Substitutions in a minibinder against a Paracoccus protein

The target was a twin-arginine translocation signal domain-containing protein from Paracoccus.

Target sequence: MKRRDLMRLAPAALVAGAAPPAGAVGVEETPVMKLFREWQPLHQFVCTSASAGMPDEEWNPLHDRVWDIADRIFATPAQTAQDFIAKVICHTVWGEHGLPDEGQNPSLWAEARALIGGAA

Starting binder sequence: MTIKEAKEKIKDELDYKNLDYDEIYDYIRDNYGDEFDYSDIEEISQYIRHKGIREVAREEKREAQ

Computed backbone of the complex, before any changes:
Amino acid sequence: MKRRDLMRLAPAALVAGAAPPAGAVGVEETPVMKLFREWQPLHQFVCTSASAGMPDEEWNPLHDRVWDIADRIFATPAQTAQDFIAKVICHTVWGEHGLPDEGQNPSLWAEARALIGGAA
Amino acid sequence: MTIKEAKEKIKDELDYKNLDYDEIYDYIRDNYGDEFDYSDIEEISQYIRHKGIREVAREEKREAQ
């Protein structure tokens, strides 16, 4: 009944490698999360009713940009569980629609396996 | 057909402002699944869904005025 809480995702301990100097943004972010920080505010404006007043001619290239960022997120290897969550959010639009299954997107689930099991 | 061409052509085939994402996706899969892979169908479906959200919002503003 209450199984959705099992997926509290991992701390920064999954992030490997040398950090940049402290104070740049306050927290070191992976390449996926850097792209997600670009995607999120643009998506929230472009892909909701907030952009309703914008002419279609101006909106269309912005929507192309939102998708281009999402596509880069999908193509960038996930380093952490947080990175995988970002991909889930982009695929589902915050859960408005379902995730692709393994037949539809085998590479997504290969990443999930690598992250949870520690092996590719 | 390019993705850009497909976005407009398929949008014009659908009563898109009255459809949810899954309905749009299923239409594209069933009618264009031999031309486009999952990633392309996902892109086109999101485009058309977001166009629909904007159009509904515009209609609501016009009705309130």

Nothing was measured experimentally; all structures and binding effects were computational predictions.

Step 1. E42->Y replaced a glutamate in binder helix 3 that lay against target W67 and hydrogen-bonded to target H91. As a result of the substitution, predicted affinity decreased. The tyrosine touched target W67 and H97 and bonded to the backbone of target C90, but these contacts apparently did not make up for the lost H91 bond.

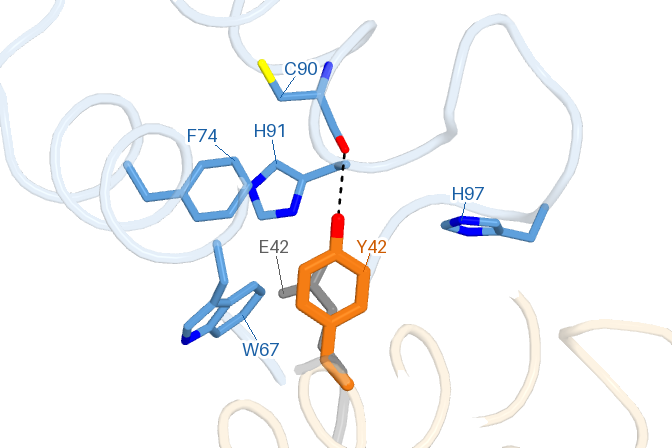
E42->Y, with the old side chain in gray, the new one in orange, and target W67, C90, H91 and H97 in blue. These views use one predicted model apiece and draw its polar contacts as dashes; some don't hold up in repeat predictions, and the text doesn't count them.

Step 2. Y47->S/H50->S shortened two helix 3 residues that rested on target W59 and H63. The tyrosine also hydrogen-bonded to target N60, while the histidine touched target C47 and bonded to H63. The variant was predicted to bind less strongly than the parent sequence. Binder S47 only grazed the target, while S50 still met target C47 and W59. Lost ring packing probably mattered, though this step could not separate the substitutions.

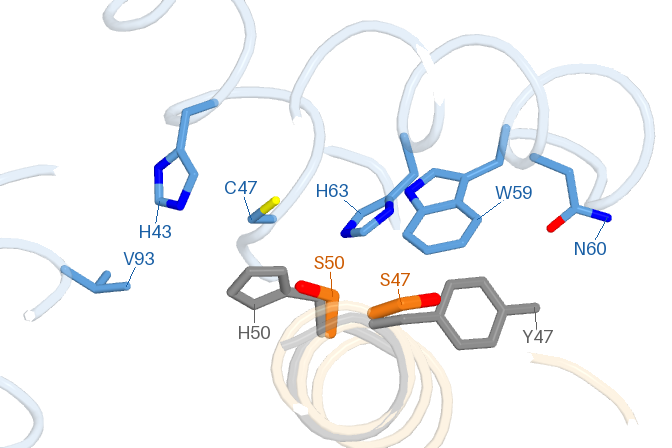
Y47->S/H50->S beside target C47, W59, N60 and H63.

Step 3. I53->T changed a helix 3 isoleucine that touched target T48 and S49. For this variant, modelled affinity declined. Threonine made no lasting contact, suggesting that the smaller, more polar side chain could not cover this patch.

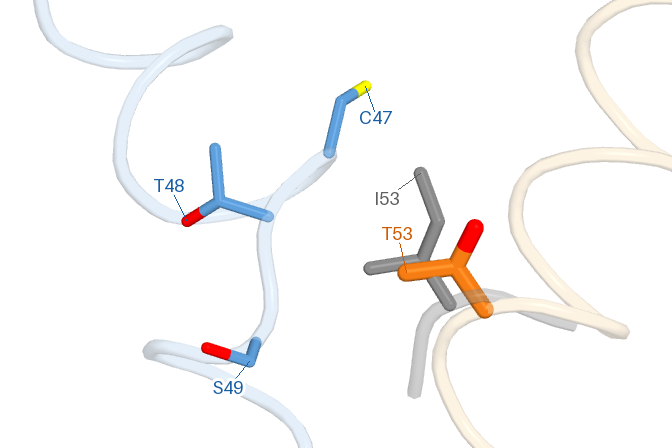
I53->T with target C47, T48 and S49.

Step 4. R58->A removed a helix 3 arginine that formed a salt bridge with target D56 and bonded to the backbone of target A52 and M54. Relative to the parent sequence, it left the predicted association about the same and was not kept. Alanine retained only contact with target A52. The polar links may have been dispensable because binder K51 and R54 also paired with target D56.

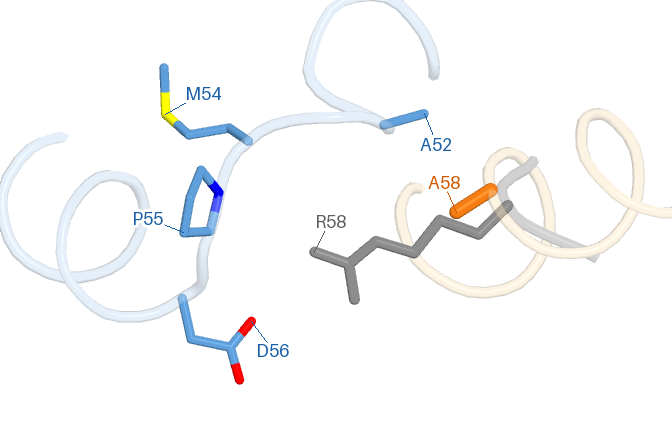
R58->A near target A52, M54 and D56.

Step 5. H50->S alone replaced the histidine that sat against target C47, W59 and H63. Computed affinity roughly held, and the parent sequence was retained. Serine touched target C47 and W59 but lost H63. This tolerance pointed to Y47->S, alone or in combination, as the source of the decline in step 2.

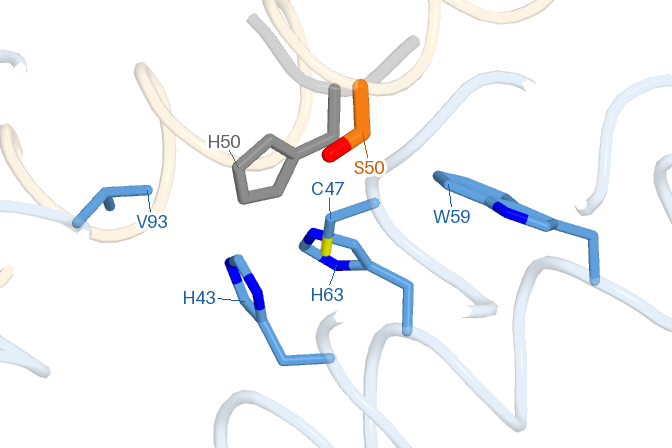
H50->S with target C47, W59 and H63.

Step 6. Y47->F removed the hydroxyl from the tyrosine that contacted target W59 and H63 and bonded to N60. The variant was predicted to bind more strongly and became the parent sequence. Phenylalanine lay against all three residues. Elsewhere, binder E8 gained a hydrogen bond to target N60, and binder R49 a salt bridge to target E96. The site seemed to reward nonpolar packing more than a hydroxyl, which is costly to draw out of water.

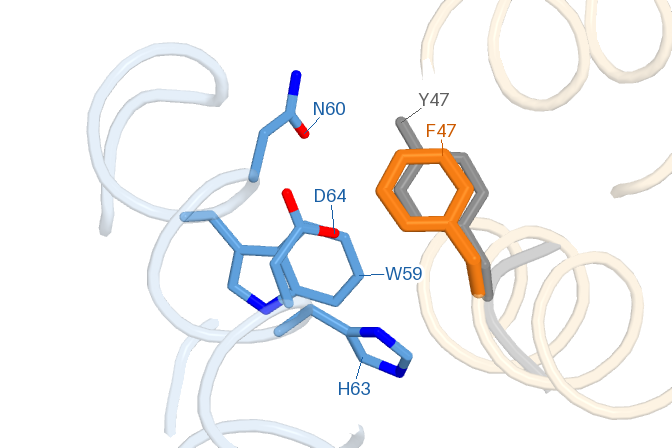
Y47->F beside target W59, N60 and H63.

Step 7. Q46->E/R49->K altered a helix 3 glutamine resting on target W67 and the arginine paired with target E96. Predicted affinity improved, and both substitutions were carried forward. Binder E46 stayed on target W67 and added packing and a hydrogen bond with target H97, while the lysine preserved the salt bridge. The histidine contact may have outweighed the glutamate's nearness to negatively charged target E96, but neither substitution was tested alone.

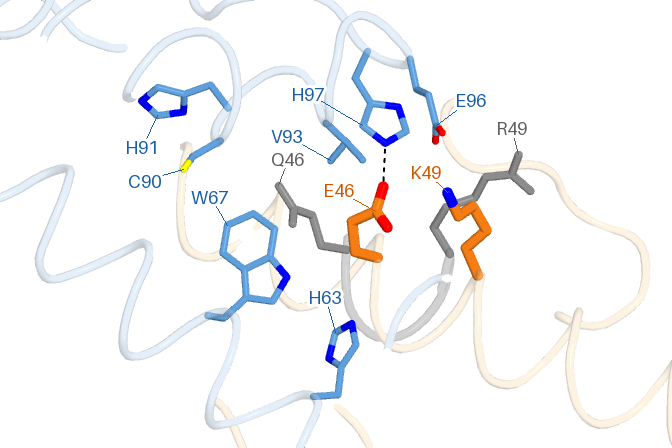
Q46->E/R49->K with target W67, E96 and H97.

Step 8. E43->R reversed the charge of a helix 3 glutamate lying on target W67, close to the acidic target residues D64 and D71. Relative to the parent sequence, it greatly weakened the modelled association. Arginine formed a salt bridge with target D71, but binder E42 lost its hold on target H91, and binder S39 left target F74. Disturbing these neighbors possibly cost more than the charge pair gained.

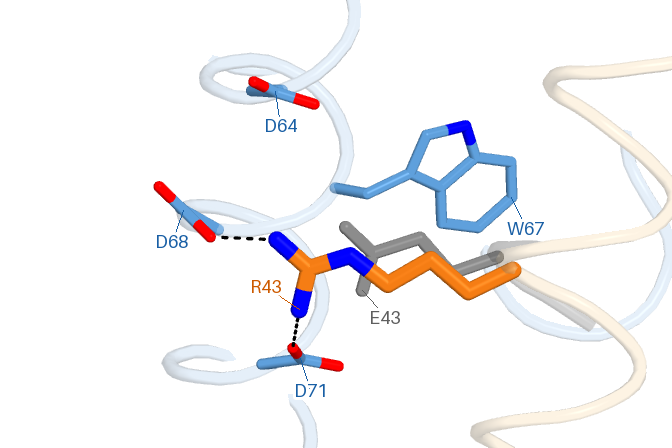
E43->R near target D64, W67 and D71.

Step 9. G52->A added a methyl group at a helix 3 position with no persistent target contact. As a result, predicted affinity decreased. Alanine did not engage the target either, so the contacts left the decline unexplained.

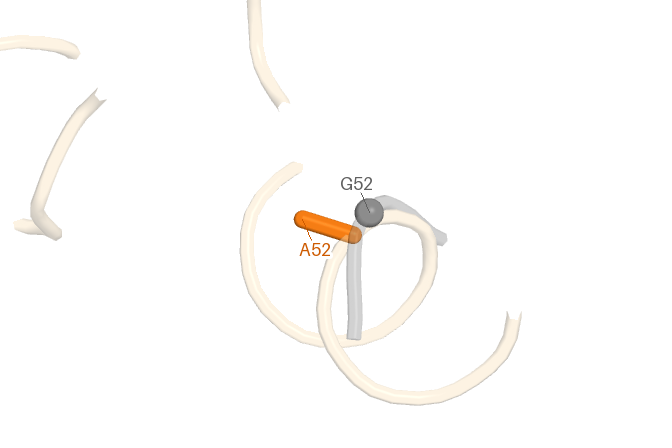
G52->A, with no target residue near enough to draw.

Step 10. A6->I/E23->D changed residues in binder helices 1 and 2, neither in regular contact with the target. The variant was predicted to bind far less strongly than the parent sequence. The new residues also stayed clear, yet binder K49 lost its salt bridge to target E96, and binder K51 its hydrogen bond to target N60. An indirect effect on the binder's helices was plausible but not established.

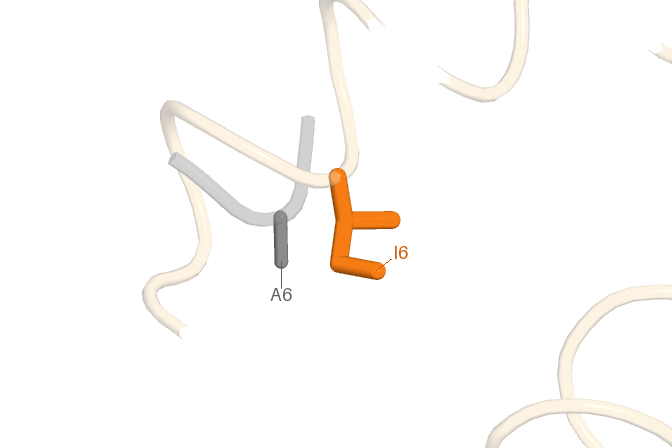
A6->I, with no target residue within drawing range.

Step 11. I3->K/R29->Y replaced two other residues of helices 1 and 2 that lacked stable target contacts. Computed affinity held about steady, and the pair was not adopted. Lysine formed a salt bridge with target D71, while tyrosine found no partner. Exposed charge pairs compete with water, which might explain the lack of gain.

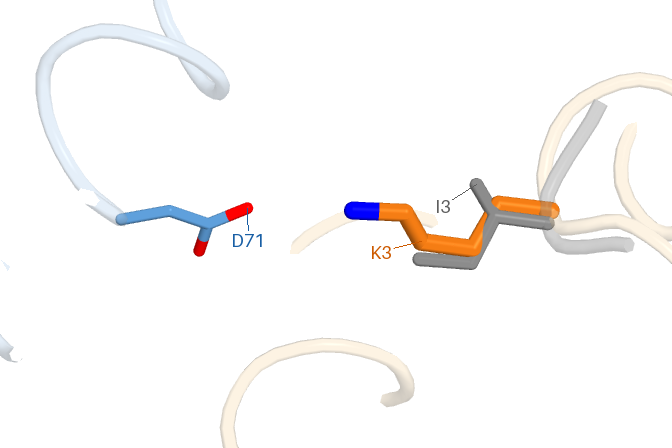
I3->K with target D71.

Step 12. Y21->T/F47->T/R54->Q changed the helix 2 tyrosine on target H97, the phenylalanine on target W59, N60 and H63, and a helix 3 arginine that touched target W59, paired with D56 and bonded to the S51 and M54 backbone. Together they sharply weakened the predicted association. Binder T21 still met target H97, but binder T47 kept only target H63. The glutamine bonded to target T48, S51 and A52 without replacing the salt bridge. Reduced nonpolar coverage and lost charge pairing could both have contributed.

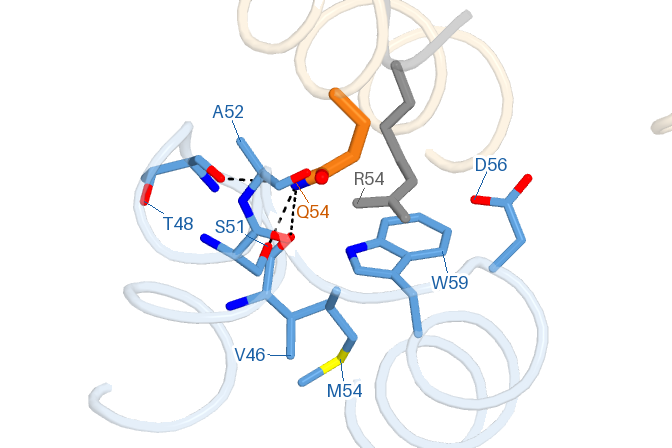
R54->Q among target T48, S51, A52, D56 and W59.

Step 13. Y25->F/R29->Y/F47->L altered a helix 2 tyrosine that brushed target Q104, a nearby arginine without a target partner, and the phenylalanine on target W59, N60 and H63. As a result, predicted affinity increased, and this variant became the parent sequence. Binder F25 made no sustained contact, Y29 reached target Q104, and the leucine covered target W59 and H63. Binder E46 traded its bond with target H97 for bonds with H43 and H63. The smaller leucine may have allowed this rearrangement, though no single substitution could be credited.

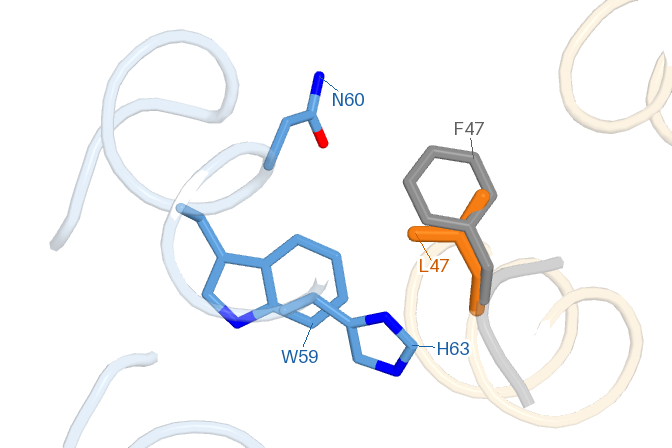
F47->L beside target W59, N60 and H63.

Step 14. E46->R/K51->N replaced the glutamate bonded to target H43, H63 and W67, and a helix 3 lysine that engaged target D56, W59 and N60. The variant was predicted to bind less strongly than the parent sequence. Arginine merely rested on target W67 and asparagine on target W59. The binder shifted, and its K7 lost a salt bridge to target D64. The missing polar links at either substituted site could have been responsible.

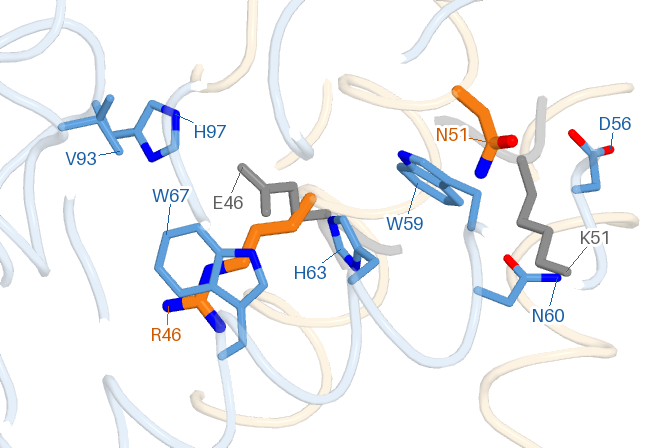
E46->R/K51->N with target D56, W59, N60, H63 and W67.

Step 15. Y29->R/E46->R exchanged the tyrosine on target Q104 and the glutamate bonded to target H43, H63 and W67. For this variant, modelled affinity declined steeply. Binder R29 had no lasting contact, R46 kept only target W67, and the binder again changed position. The repeated shift suggested that arginine fitted poorly at position 46, although it was never tested alone.

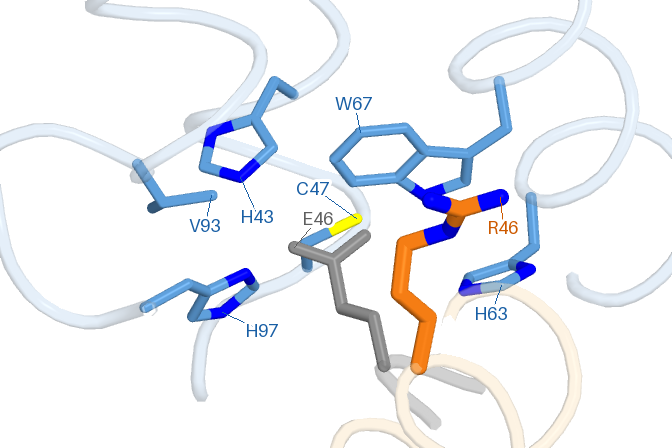
E46->R near target H43, C47, H63, W67 and H97.

Step 16. E46->K/H50->V replaced the same hydrogen-bonding glutamate and the histidine lying against target C47 and W59. The pair left the predicted association essentially unaltered, so the parent sequence stayed. Lysine bonded to target H97 and the H91 backbone, while valine touched target C47, W59 and H63. These contacts may have compensated for those lost, so positive charge alone seemed unlikely to explain the arginine results.

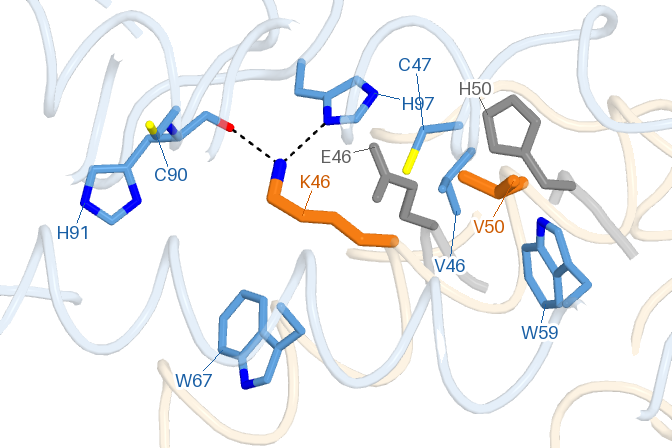
E46->K/H50->V with target C47, W59, W67, H91 and H97.

Step 17. K7->L/E43->L/R58->N removed the helix 1 lysine paired with target D64, the glutamate on target W67, and the arginine paired with target D56. As a result, computed affinity decreased greatly. Of the new residues, only L43 consistently touched the target, at W67, and binder E46 lost its bonds to target H43 and H63. Since position 58 had tolerated alanine, the other two substitutions were the likelier causes.

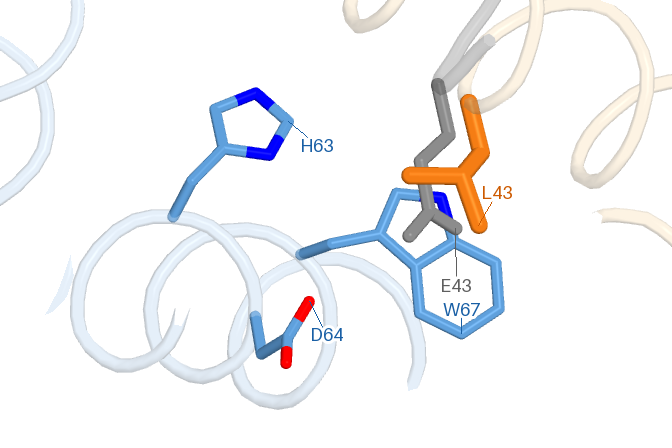
E43->L beside target H63, D64 and W67.

The best design came from step 13 and was predicted to bind far more strongly than the starting binder. Relative to the start, it carried Y25->F/R29->Y/Q46->E/Y47->L/R49->K.

Final binder sequence: MTIKEAKEKIKDELDYKNLDYDEIFDYIYDNYGDEFDYSDIEEISELIKHKGIREVAREEKREAQ

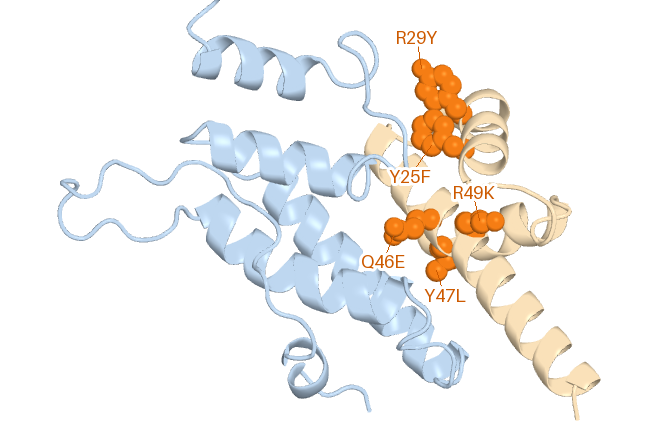
The whole final complex, with the target in pale blue, the binder in pale orange, and side chains that differ from the start as orange spheres.

The predictions favored an interface carried by binder helix 3, laid across target W59, H63 and W67. Binder position 47 did best with a sizeable nonpolar side chain, phenylalanine or, alongside other substitutions, leucine. Position 53 preferred isoleucine to threonine. Glutamate suited binder positions 42 and 46, where it could accept hydrogen bonds from target histidines, and also position 43, despite the acidic target residues nearby. Around this center, the best design paired binder K7 with target D64 and binder K51, R54 and R58 with target D56, while binder Y21, Y29 and Y38 covered the target loop residues H97, P100 and Q104. Binder positions 50 and 58 tolerated smaller side chains.

The predictions disfavored tyrosine at binder position 42, arginine at 43 and alanine at 52. With less certainty, because they came only in combinations, they also argued against small polar residues at 47, arginine at 46, and removing the positive charges at 7, 51 or 54. A new salt bridge was no guarantee of better predicted binding, and substitutions away from the interface, such as A6->I/E23->D, could still be costly.